A nanobody against the RCK N-terminal domain of the MG323 homolog

A glutamine in a short loop, flanked by glutamates on the neighbouring helices, marked the binding site in this study. The target was the RCK N-terminal domain of the uncharacterized MG323 homolog from Mycoplasma pneumoniae, and the binder was a 119-residue nanobody. Every structure and binding outcome here came from computation rather than experiment.

Target sequence: RADFCIIGLGRFGMQVAHSLKENNFTLVLIDNDQHKTNTAAQEFDHVVCCDGSNLTALAELQLEEFSAVIVGVTNIEASIMICANLRELGQKNIIARAKNEVHNRVLRTMGIREALI

Starting nanobody: EVQLVESGGGVVQPGGSLRLSCAASGSLSSLGSLYWYRQAAGIERELIATINSRERKVYVDSVKGRFTISRDNSENTMYLQMNSLRAEDTGLYYCAARERGWPNLDAYWGQGTLVTVSS

Structure prediction before any mutation:
Amino acid sequence: RADFCIIGLGRFGMQVAHSLKENNFTLVLIDNDQHKTNTAAQEFDHVVCCDGSNLTALAELQLEEFSAVIVGVTNIEASIMICANLRELGQKNIIARAKNEVHNRVLRTMGIREALI
Amino acid sequence: EVQLVESGGGVVQPGGSLRLSCAASGSLSSLGSLYWYRQAAGIERELIATINSRERKVYVDSVKGRFTISRDNSENTMYLQMNSLRAEDTGLYYCAARERGWPNLDAYWGQGTLVTVSS
């Protein structure tokens, strides 16, 4: 069983992925950019190219089965949409990087914790 | 190992209804997500509805409001209620299931049941 899923493999997402890998957690990494997923697949076992704003695509991945899902996307609109999709699927442990305080406030009203390194 | 068998397909007029069943040979409660896919002639198989282990349901836009997925873990059966059927709903309907967890998930597939919507 996978421990964590990371959606968004930019600088923040990859930093989280490397830290979790050092602690022997099983990871699944997701990004909609094929170049980023190809690069990540060189060092991680489970990498999926998927649009996190596409609810039906996420539904096929059983994201509610992870211990937590970390959302590291930089686009605020995409971040909010991905988090809403995860909530709709019943994932109860969502952790997201906030770009600014307004973004963080929105995430908190959705019941989503801010990711801290 | 889980085996899935679909039933309930048939010929129906536009606007009509059908209820598909997917019976599992093992315990449905030990599985994660359950799925209905359909495949029209000459088209790739498409996901149309899913129900997960937390009973959250997701539908593609083309069936939303007309189809309802449900699961009955005590009878080891999943259902798809199809209302307001249209000609474009014609195709083979497959149920599928995944084991809980990742990445050890292989999908189990049924053999399909044919739904024909014609006037």
């Amino acid at each position: 069983r996978a421990d964590f899923c990371i959606i968004g493999l930019g600088r923040f997402g990859m930093q989280v992925a490397h830290s979790l890998k050092e602690n022997n957690f099983t990871l699944v990494l997701i990004d909609n950019d094929q170049h980023k997923t190809n690069t990540a697949a060189q060092e991680f076992d489970h990498v999926v190219c998927c649009d996190g704003s596409n609810l039906t695509a996420l539904a096929e991945l059983q994201l509610e089965e992870f211990s937590a899902v970390i959302v590291g996307v930089t686009n605020i609109e995409a971040s909010i949409m991905i988090c809403a999709n995860l909530r709709e699927l019943g994932q109860k442990n969502i952790i997201a990087r906030a770009k600014n305080e307004v973004h963080n406030r929105v995430l908190r009203t959705m019941g989503i914790r801010e990711a801290l390194i | 190992e889980v085996q899935l068998v679909e039933s309930g397909g048939g010929v129906v007029q536009p606007g009509g209804s059908l209820r598909l069943s997917c019976a599992a040979s093992g315990s449905l409660s030990s599985l994660g997500s359950l799925y209905w896919y359909r495949q029209a002639a000459g088209i790739e198989r498409e996901l149309i509805a899913t129900i997960n282990s937390r009973e959250r349901k997701v539908y593609v836009d083309s069936v939303k409001g007309r189809f309802t997925i449900s699961r009955d873990n005590s009878e080891n059966t999943m259902y798809l209620q199809m209302n307001s059927l249209r000609a474009e709903d014609t195709g083979l309907y497959y149920c599928a299931a995944r084991e809980r967890g990742w990445p050890n998930l292989d999908a189990y597939w049924g053999q399909g049941t044919l739904v024909t919507v014609s006037s």

Numbering ran sequentially along each chain, without an antibody scheme. Each candidate was made by changing the best nanobody so far, the incumbent, and was compared with it. Changes were carried forward only when a candidate became the incumbent.

The first candidate carried E99D in CDR3, where the glutamate had hydrogen-bonded through its backbone to target Q62. What E99D did to predicted binding was leave it about as it was. The bond persisted, presumably because a main-chain contact depends little on side-chain length.

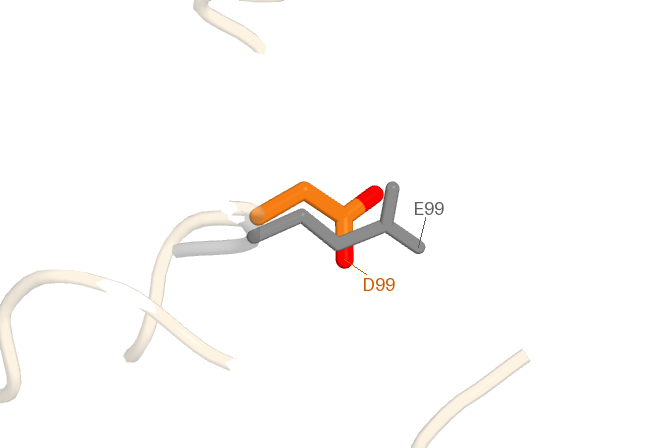
E99D, with the old side chain gray and the new one orange; target residues, blue in close-ups, were too distant to draw. The close-ups each come from a single predicted structure, whose polar contacts are dashed; a bond that most other predictions lack is treated as absent in the text.

G101D/N104Y altered two CDR3 residues: the glycine had grazed target R1, Q62 and E65, and the asparagine had no steady partner. The pair was worth a look because it scarcely moved predicted binding. D101 only brushed target R1 and Y104 found no lasting contact, so the added side chains apparently went unused.

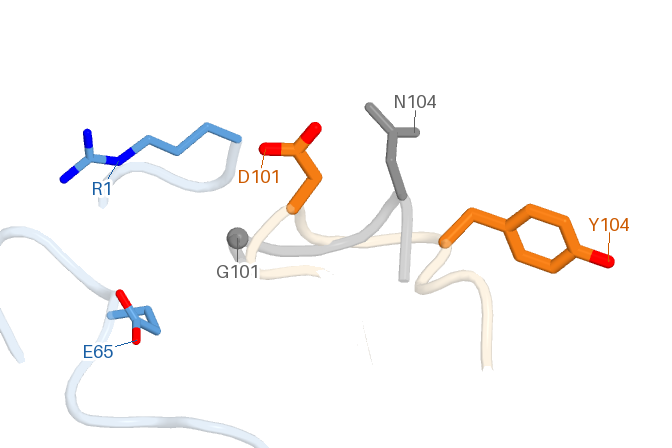
G101D/N104Y, with target R1 and E65.

Y35N/R54Y/R56T/R100K spanned all three CDRs. Y35 had rested on target E60, R54 and R56 had hydrogen-bonded to the target backbone at E64, R87, E88 and G90, and R100 had formed a salt bridge with target E65. This variant was a weaker predicted binder than the incumbent. The E60 packing, those hydrogen bonds and the bridge all disappeared, and any of these losses could have contributed. Even lysine, which kept the charge, failed to reproduce arginine's bridge.

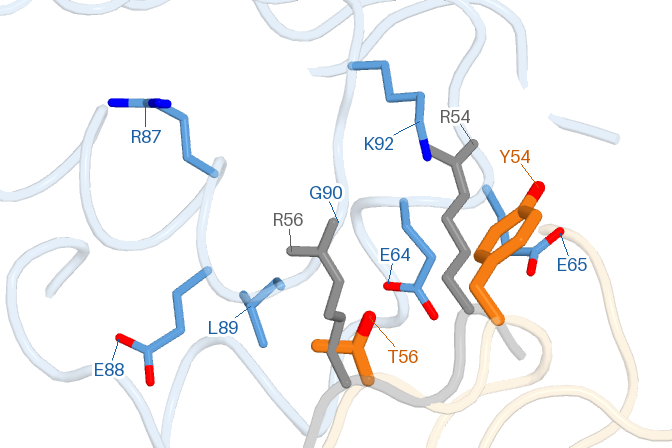
R54Y and R56T, with target E64, E65 and R87 through G90.

In S33H/V58L/E99T/P103H, the original S33 of CDR1 and E99 had bonded to target Q62, V58 of CDR2 had lain against target L55, T56 and A59, and P103 of CDR3 had touched target H46. All told, the variant was predicted to bind far more weakly. L58 and T99 kept their partners, whereas H33 traded its bonds to target Q62 for bonds to A59 and E64, and H103 left target H46. Extra bulk at closely fitted positions was a plausible cause, though no change was isolated.

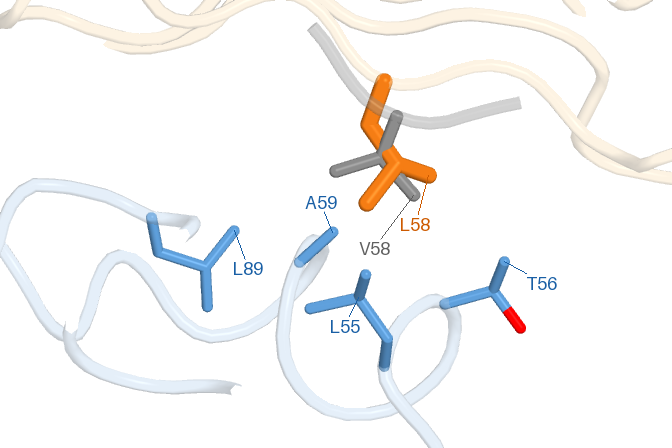
V58L, with target L55, T56, A59 and L89.

E55L/E99D/N104Y/A107P changed one CDR2 and three CDR3 residues, of which only E99 had a steady contact, its backbone bond to target Q62. The changes left the modelled hold on the target slightly tighter, and this candidate became the incumbent. Y104 now lay against target V28 and H46, binder P103 moved onto target L61 and F66, and binder G101 bonded to the backbone of target A2. The new L55 and P107 made no steady contact. Since N104Y had found no partner earlier, the accompanying changes may have helped position the loop.

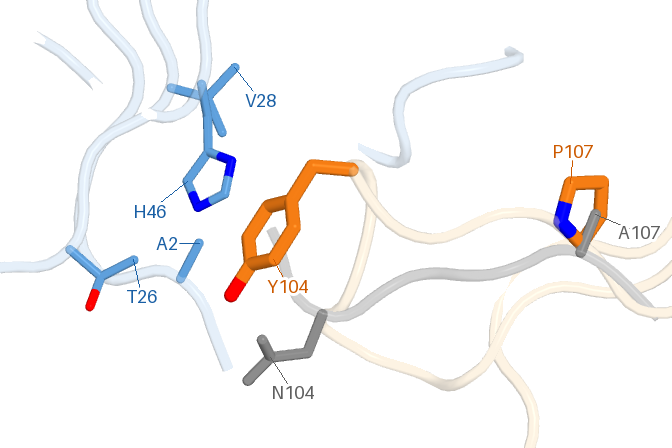
N104Y and A107P, with target A2, T26, V28 and H46 and the old binder laid onto the new pose.

D99P/Y104F replaced the aspartate bonded to target Q62 and the tyrosine on target V28 and H46. In this binder, the pair did not appreciably alter computed binding. Proline kept the backbone bond, which implicated the carbonyl, since proline has no amide hydrogen. Phenylalanine kept the ring contacts and added target V48, suggesting that the hydroxyl was dispensable.

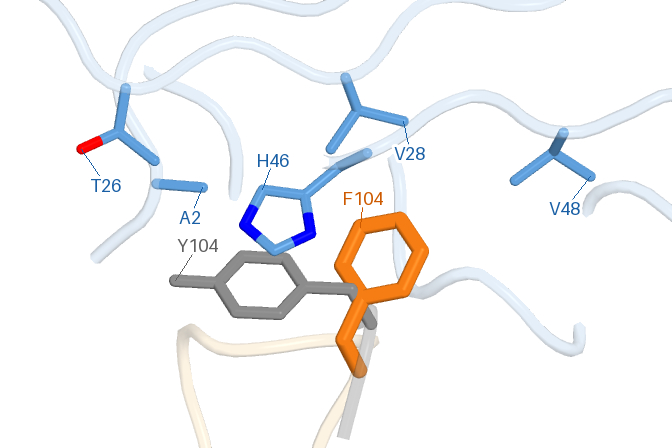
Y104F, with target V28, H46 and V48.

R54L/W102R removed a CDR2 arginine that had bonded to the backbone of target E64 and G90, and a CDR3 tryptophan that by then touched target R1. What the pair did to predicted binding was strengthen it slightly, making this the incumbent. L54 lay against target E64 and G90 without hydrogen bonds, and R102 still touched target R1. The old bonds seemed expendable, but the contacts did not explain the gain.

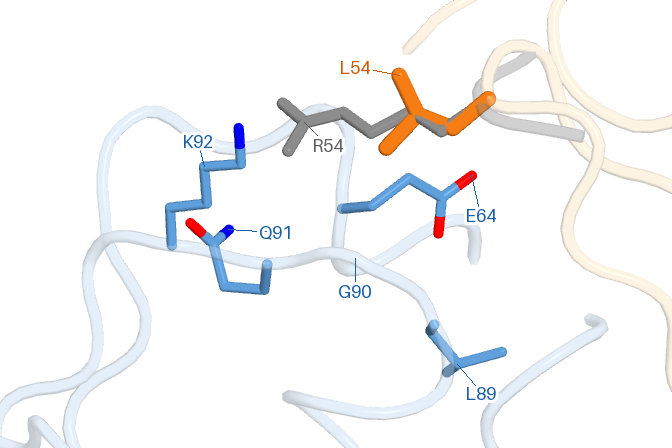
R54L, with target E64 and L89 through K92.

G101D alone replaced the glycine whose backbone had paired with that of target A2. It merited a look because it improved predicted binding, and the candidate became the incumbent. The aspartate merely grazed target D3, but binder S33 gained a bond to target E64, Y35 a bond to the backbone of target A59, and framework Y37 packing on target E60, while a few packing contacts lapsed. Replacing a flexible glycine may have reseated the binder. The benefit apparently depended on context, since G101D/N104Y had been neutral in the starting design.

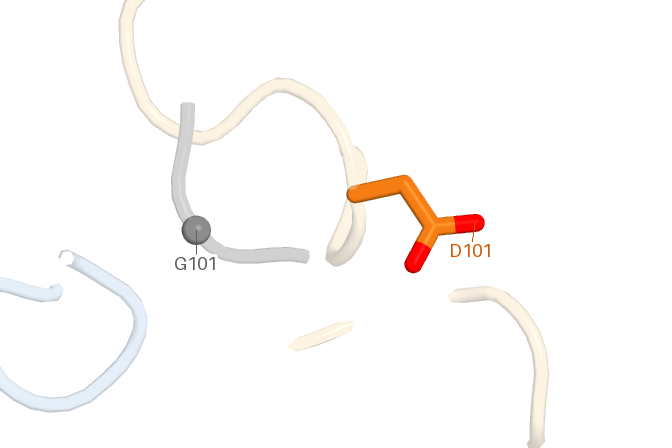
G101D, with the old binder laid onto the new pose and no target residue near enough to draw.

Y104S removed a ring that now rested on target D3, T26 and H46. In predicted binding, this variant was much the same as the incumbent. Serine hydrogen-bonded to target D3 and touched F66, perhaps compensating for the lost aromatic surface.

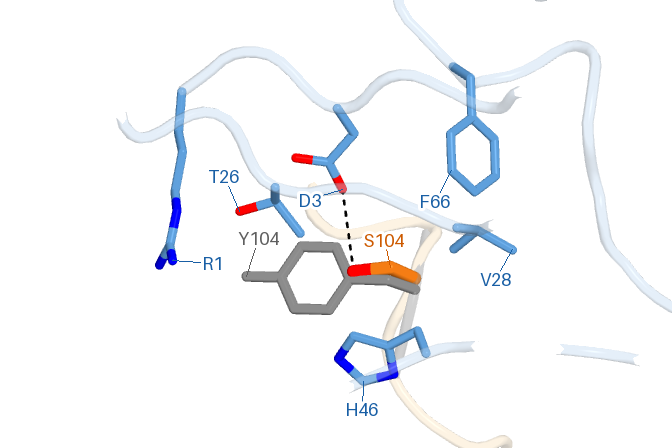
Y104S, with target D3, T26, H46 and F66.

Before L54I/D99P/Y104F/P107K, L54 had touched target G90, D99 target Q62, and Y104 target D3, T26 and H46, while P107 had no steady partner. Overall, the variant bound more weakly in the model. K107 and binder R98 both formed salt bridges with target E60, but binder Y37 lost its packing there and Y35 its bond to target A59. The new charge pairs may have unsettled the tyrosines, although the four changes could not be separated.

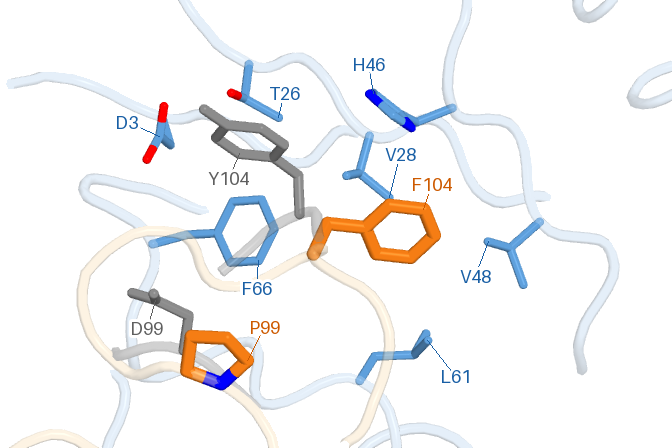
Y104F and D99P, with target V28, H46, V48 and L61.

G32K/D101Q replaced a CDR1 glycine that had brushed target Q62 and E65, and the aspartate near target D3. It left the predicted hold far looser than the incumbent's. K32 made a salt bridge with target E65, and Q101 had no steady contact. Binder S33 lost its backbone bond to target Q62, and binder Y35 and Y37 each lost a contact gained with G101D. Complementary charge apparently could not offset a disturbed fit.

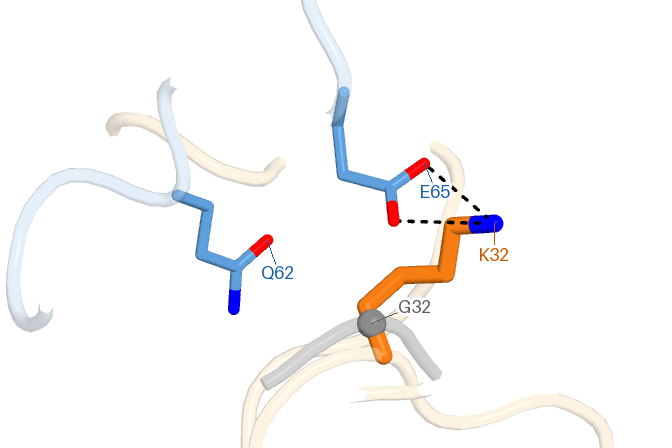
G32K, with target Q62 and E65.

In S33L/R100K/P103V/Y104Q, the serine had bonded to target Q62 and E64, the arginine had bridged to E65, and the proline and tyrosine had covered the target surface from Q62 and F66 across to H46. In this binder, the set reduced predicted binding. L33 lost the bond to target E64, K100 again made no bridge, and V103 and Q104 shifted to target H46 and V48. Binder Y35 also lost its grip on target A59 and E60, so the cost was probably shared.

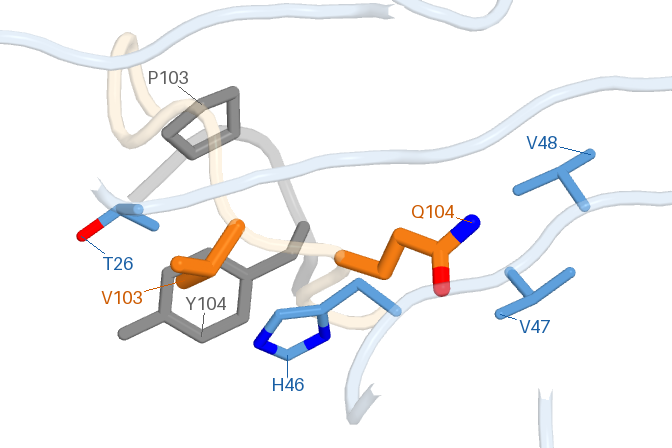
P103V and Y104Q, with target T26, H46, V47 and V48 and the old binder laid onto the new pose.

Y59S/D99S changed a CDR2 tyrosine that had only skimmed target T56, and the aspartate bonded to target Q62. What it did to computed binding was leave it essentially unchanged. Both serines kept those contacts, suggesting that neither original side chain mattered much. Binder Y35 lost its bond to target A59 and Y37 its packing on target E60, so those losses alone were unlikely to explain other candidates' declines.

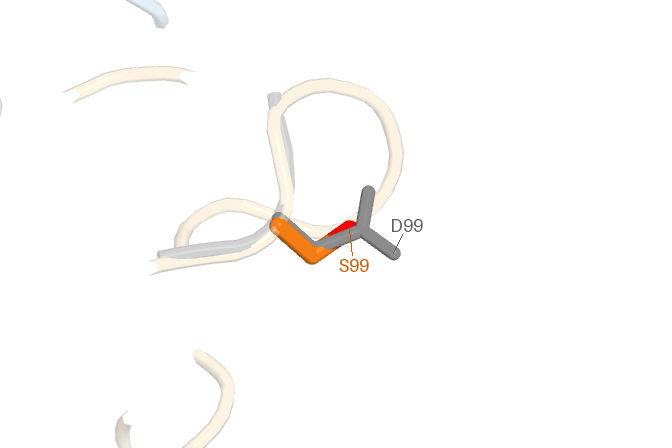
D99S, with no target residue near enough to draw.

S33N/V58S altered the serine bonded to target Q62 and E64 and the valine on target L55, T56 and A59. The pair deserved attention because it severely impaired predicted binding. N33 kept serine's contacts and added a bond to target A59, but S58 hardly reached the helix. Loss of valine's nonpolar packing was a likely contributor.

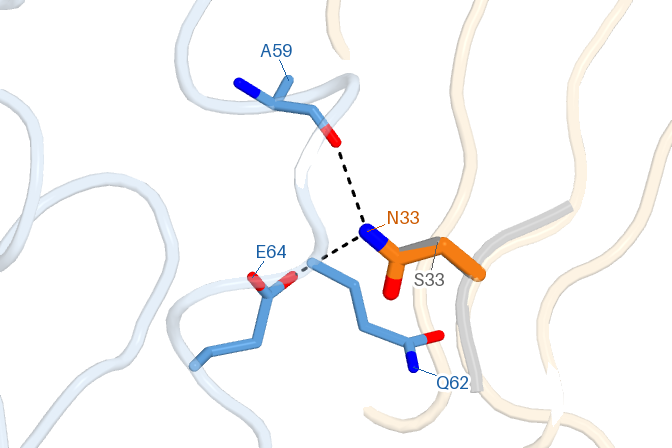
S33N, with target A59, Q62 and E64.

Y104F alone took the hydroxyl from the ring on target D3, T26 and H46. This variant was predicted to bind about as well as the incumbent. Phenylalanine kept those partners and added target F66, again suggesting a tolerant position.

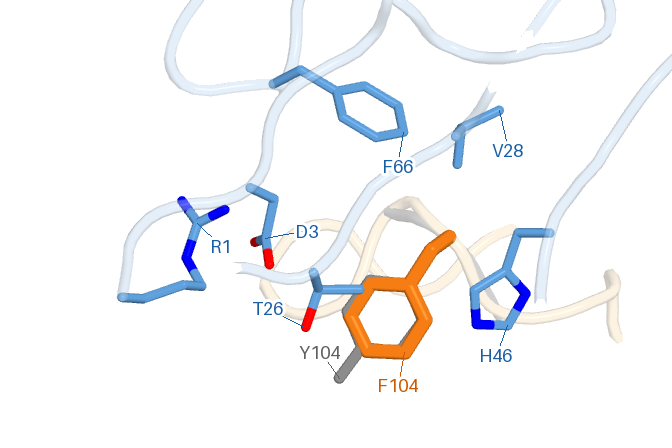
Y104F, with target D3, T26, H46 and F66.

L28M/K57T/D99P/D101G changed two residues without steady contacts, in CDR1 and CDR2, and the aspartates beside target Q62 and D3. All told, the variant was expected to bind more weakly. M28 and T57 stayed unengaged and P99 kept its bond, while G101 bonded through its backbone to target E65 and binder R100 lost packing there. Because this reversed the favourable G101D, the restored glycine was the leading suspect.

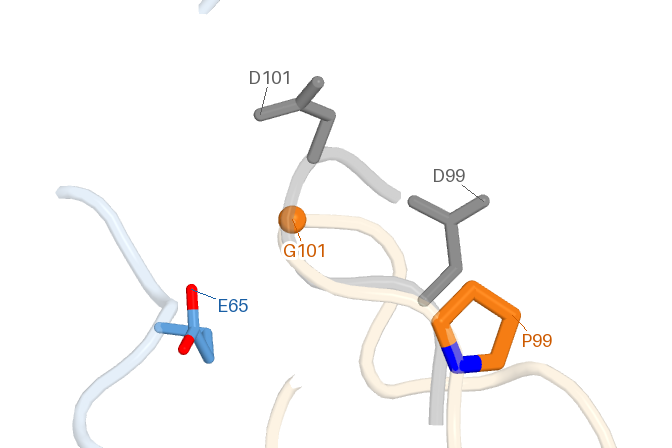
D101G and D99P, with target E65.

N52L/R98W replaced a CDR2 asparagine bonded to target E64 and the L89 backbone, and a CDR3 arginine that had bonded to the target E60 backbone and lain along L61 and Q62. It left the modelled hold far looser. No reliable pose emerged, so new contacts could not be assigned. Hydrophobic replacements probably could not satisfy the same polar partners, but either change might have been responsible.

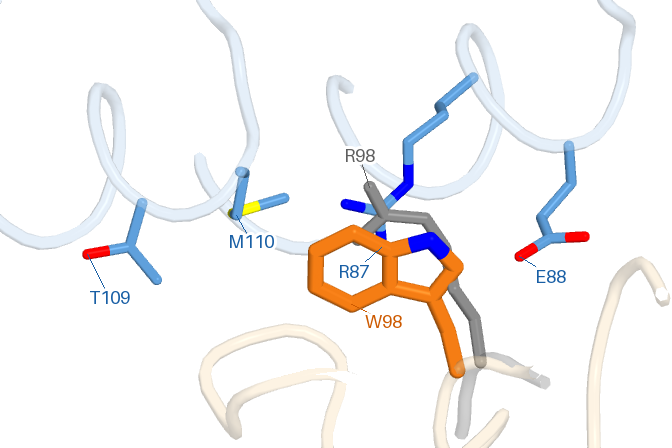
R98W, with target R87, E88, T109 and M110 and the old binder laid onto the new pose.

S33N/R102F changed the serine bonded to target Q62 and E64, and an arginine that no longer had a steady partner. In this binder, the pair reduced computed binding. F102 remained unengaged, and N33 again added a bond to target A59. The contacts offered no clear explanation, though asparagine may have fitted less comfortably than serine.

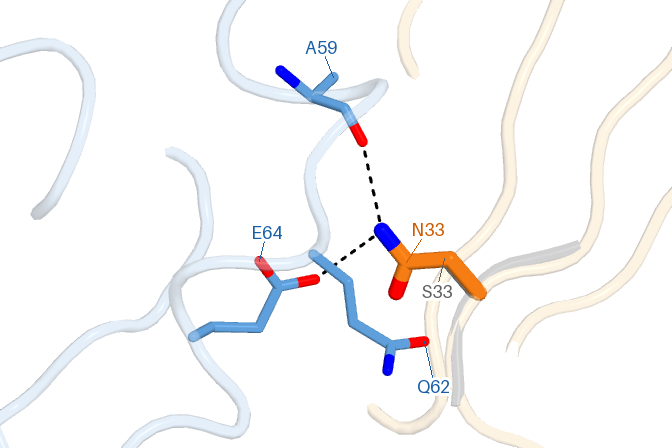
S33N, with target A59, Q62 and E64.

D99L/D101G replaced the aspartates that had bonded to target Q62 and grazed D3. What the pair did to predicted binding was weaken it. L99 kept the backbone bond and G101 bonded to target A2 and E65, but binder Y35, Y37 and V58 each lost a contact on the target helix. Given the tolerance at position 99, the glycine was again the likelier cause.

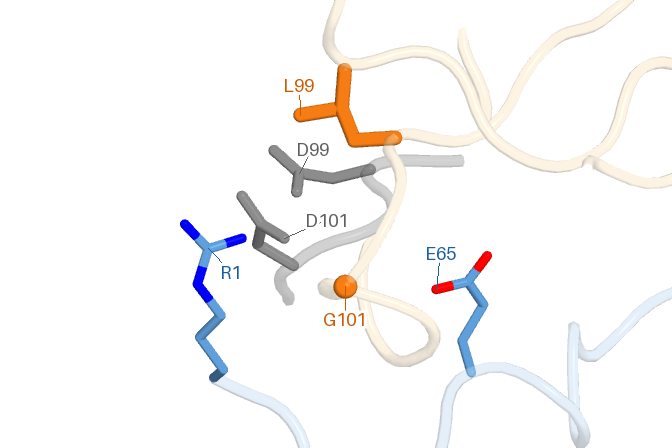
D101G and D99L, with target R1 and E65.

The best design overall was the eighth candidate, carrying R54L/E55L/E99D/G101D/W102R/N104Y/A107P relative to the start. It was predicted to bind far better than the starting nanobody, with a confidently modelled interface.

Final nanobody: EVQLVESGGGVVQPGGSLRLSCAASGSLSSLGSLYWYRQAAGIERELIATINSLLRKVYVDSVKGRFTISRDNSENTMYLQMNSLRAEDTGLYYCAARDRDRPYLDPYWGQGTLVTVSS

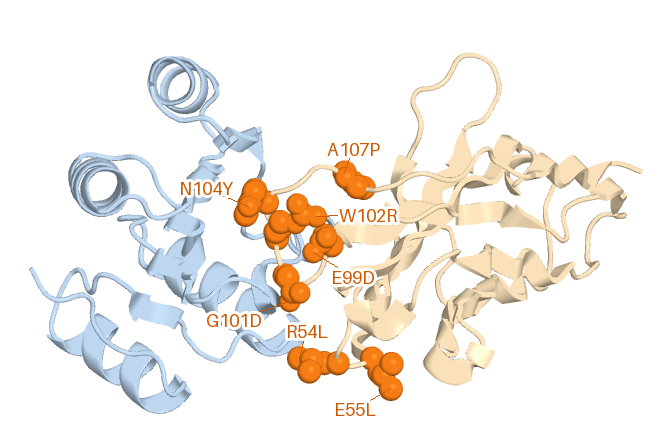
The final complex, with the target pale blue, the binder pale orange and side chains differing from the start as orange spheres.

The predictions favoured a binder that met the target stretch from E60 to E65 with well-placed polar groups. Binder Y35 and Y37 held target E60, a small S33 bonded to target Q62 and E64, N52 engaged target E64, R98 lay along target E60 to Q62, and S53 and R100 met target E65. Alongside these, binder V58 supplied compact nonpolar packing against the helix, and R56 bonded to the backbone of target R87 and E88. Support for these preferences came from modelled contacts and grouped changes. In the final CDR3, aspartate was favoured over glycine at 101, whereas 99 accepted several side chains and 104 accepted a ring or serine.

The predictions disfavoured candidates that enlarged residue 33, put serine at 58 or lysine at 100, or made 52 and 98 hydrophobic together. Candidates with lysine at 32 or 107 also fared worse despite new salt bridges, so this acidic site appeared to reward precise fit more than added positive charge.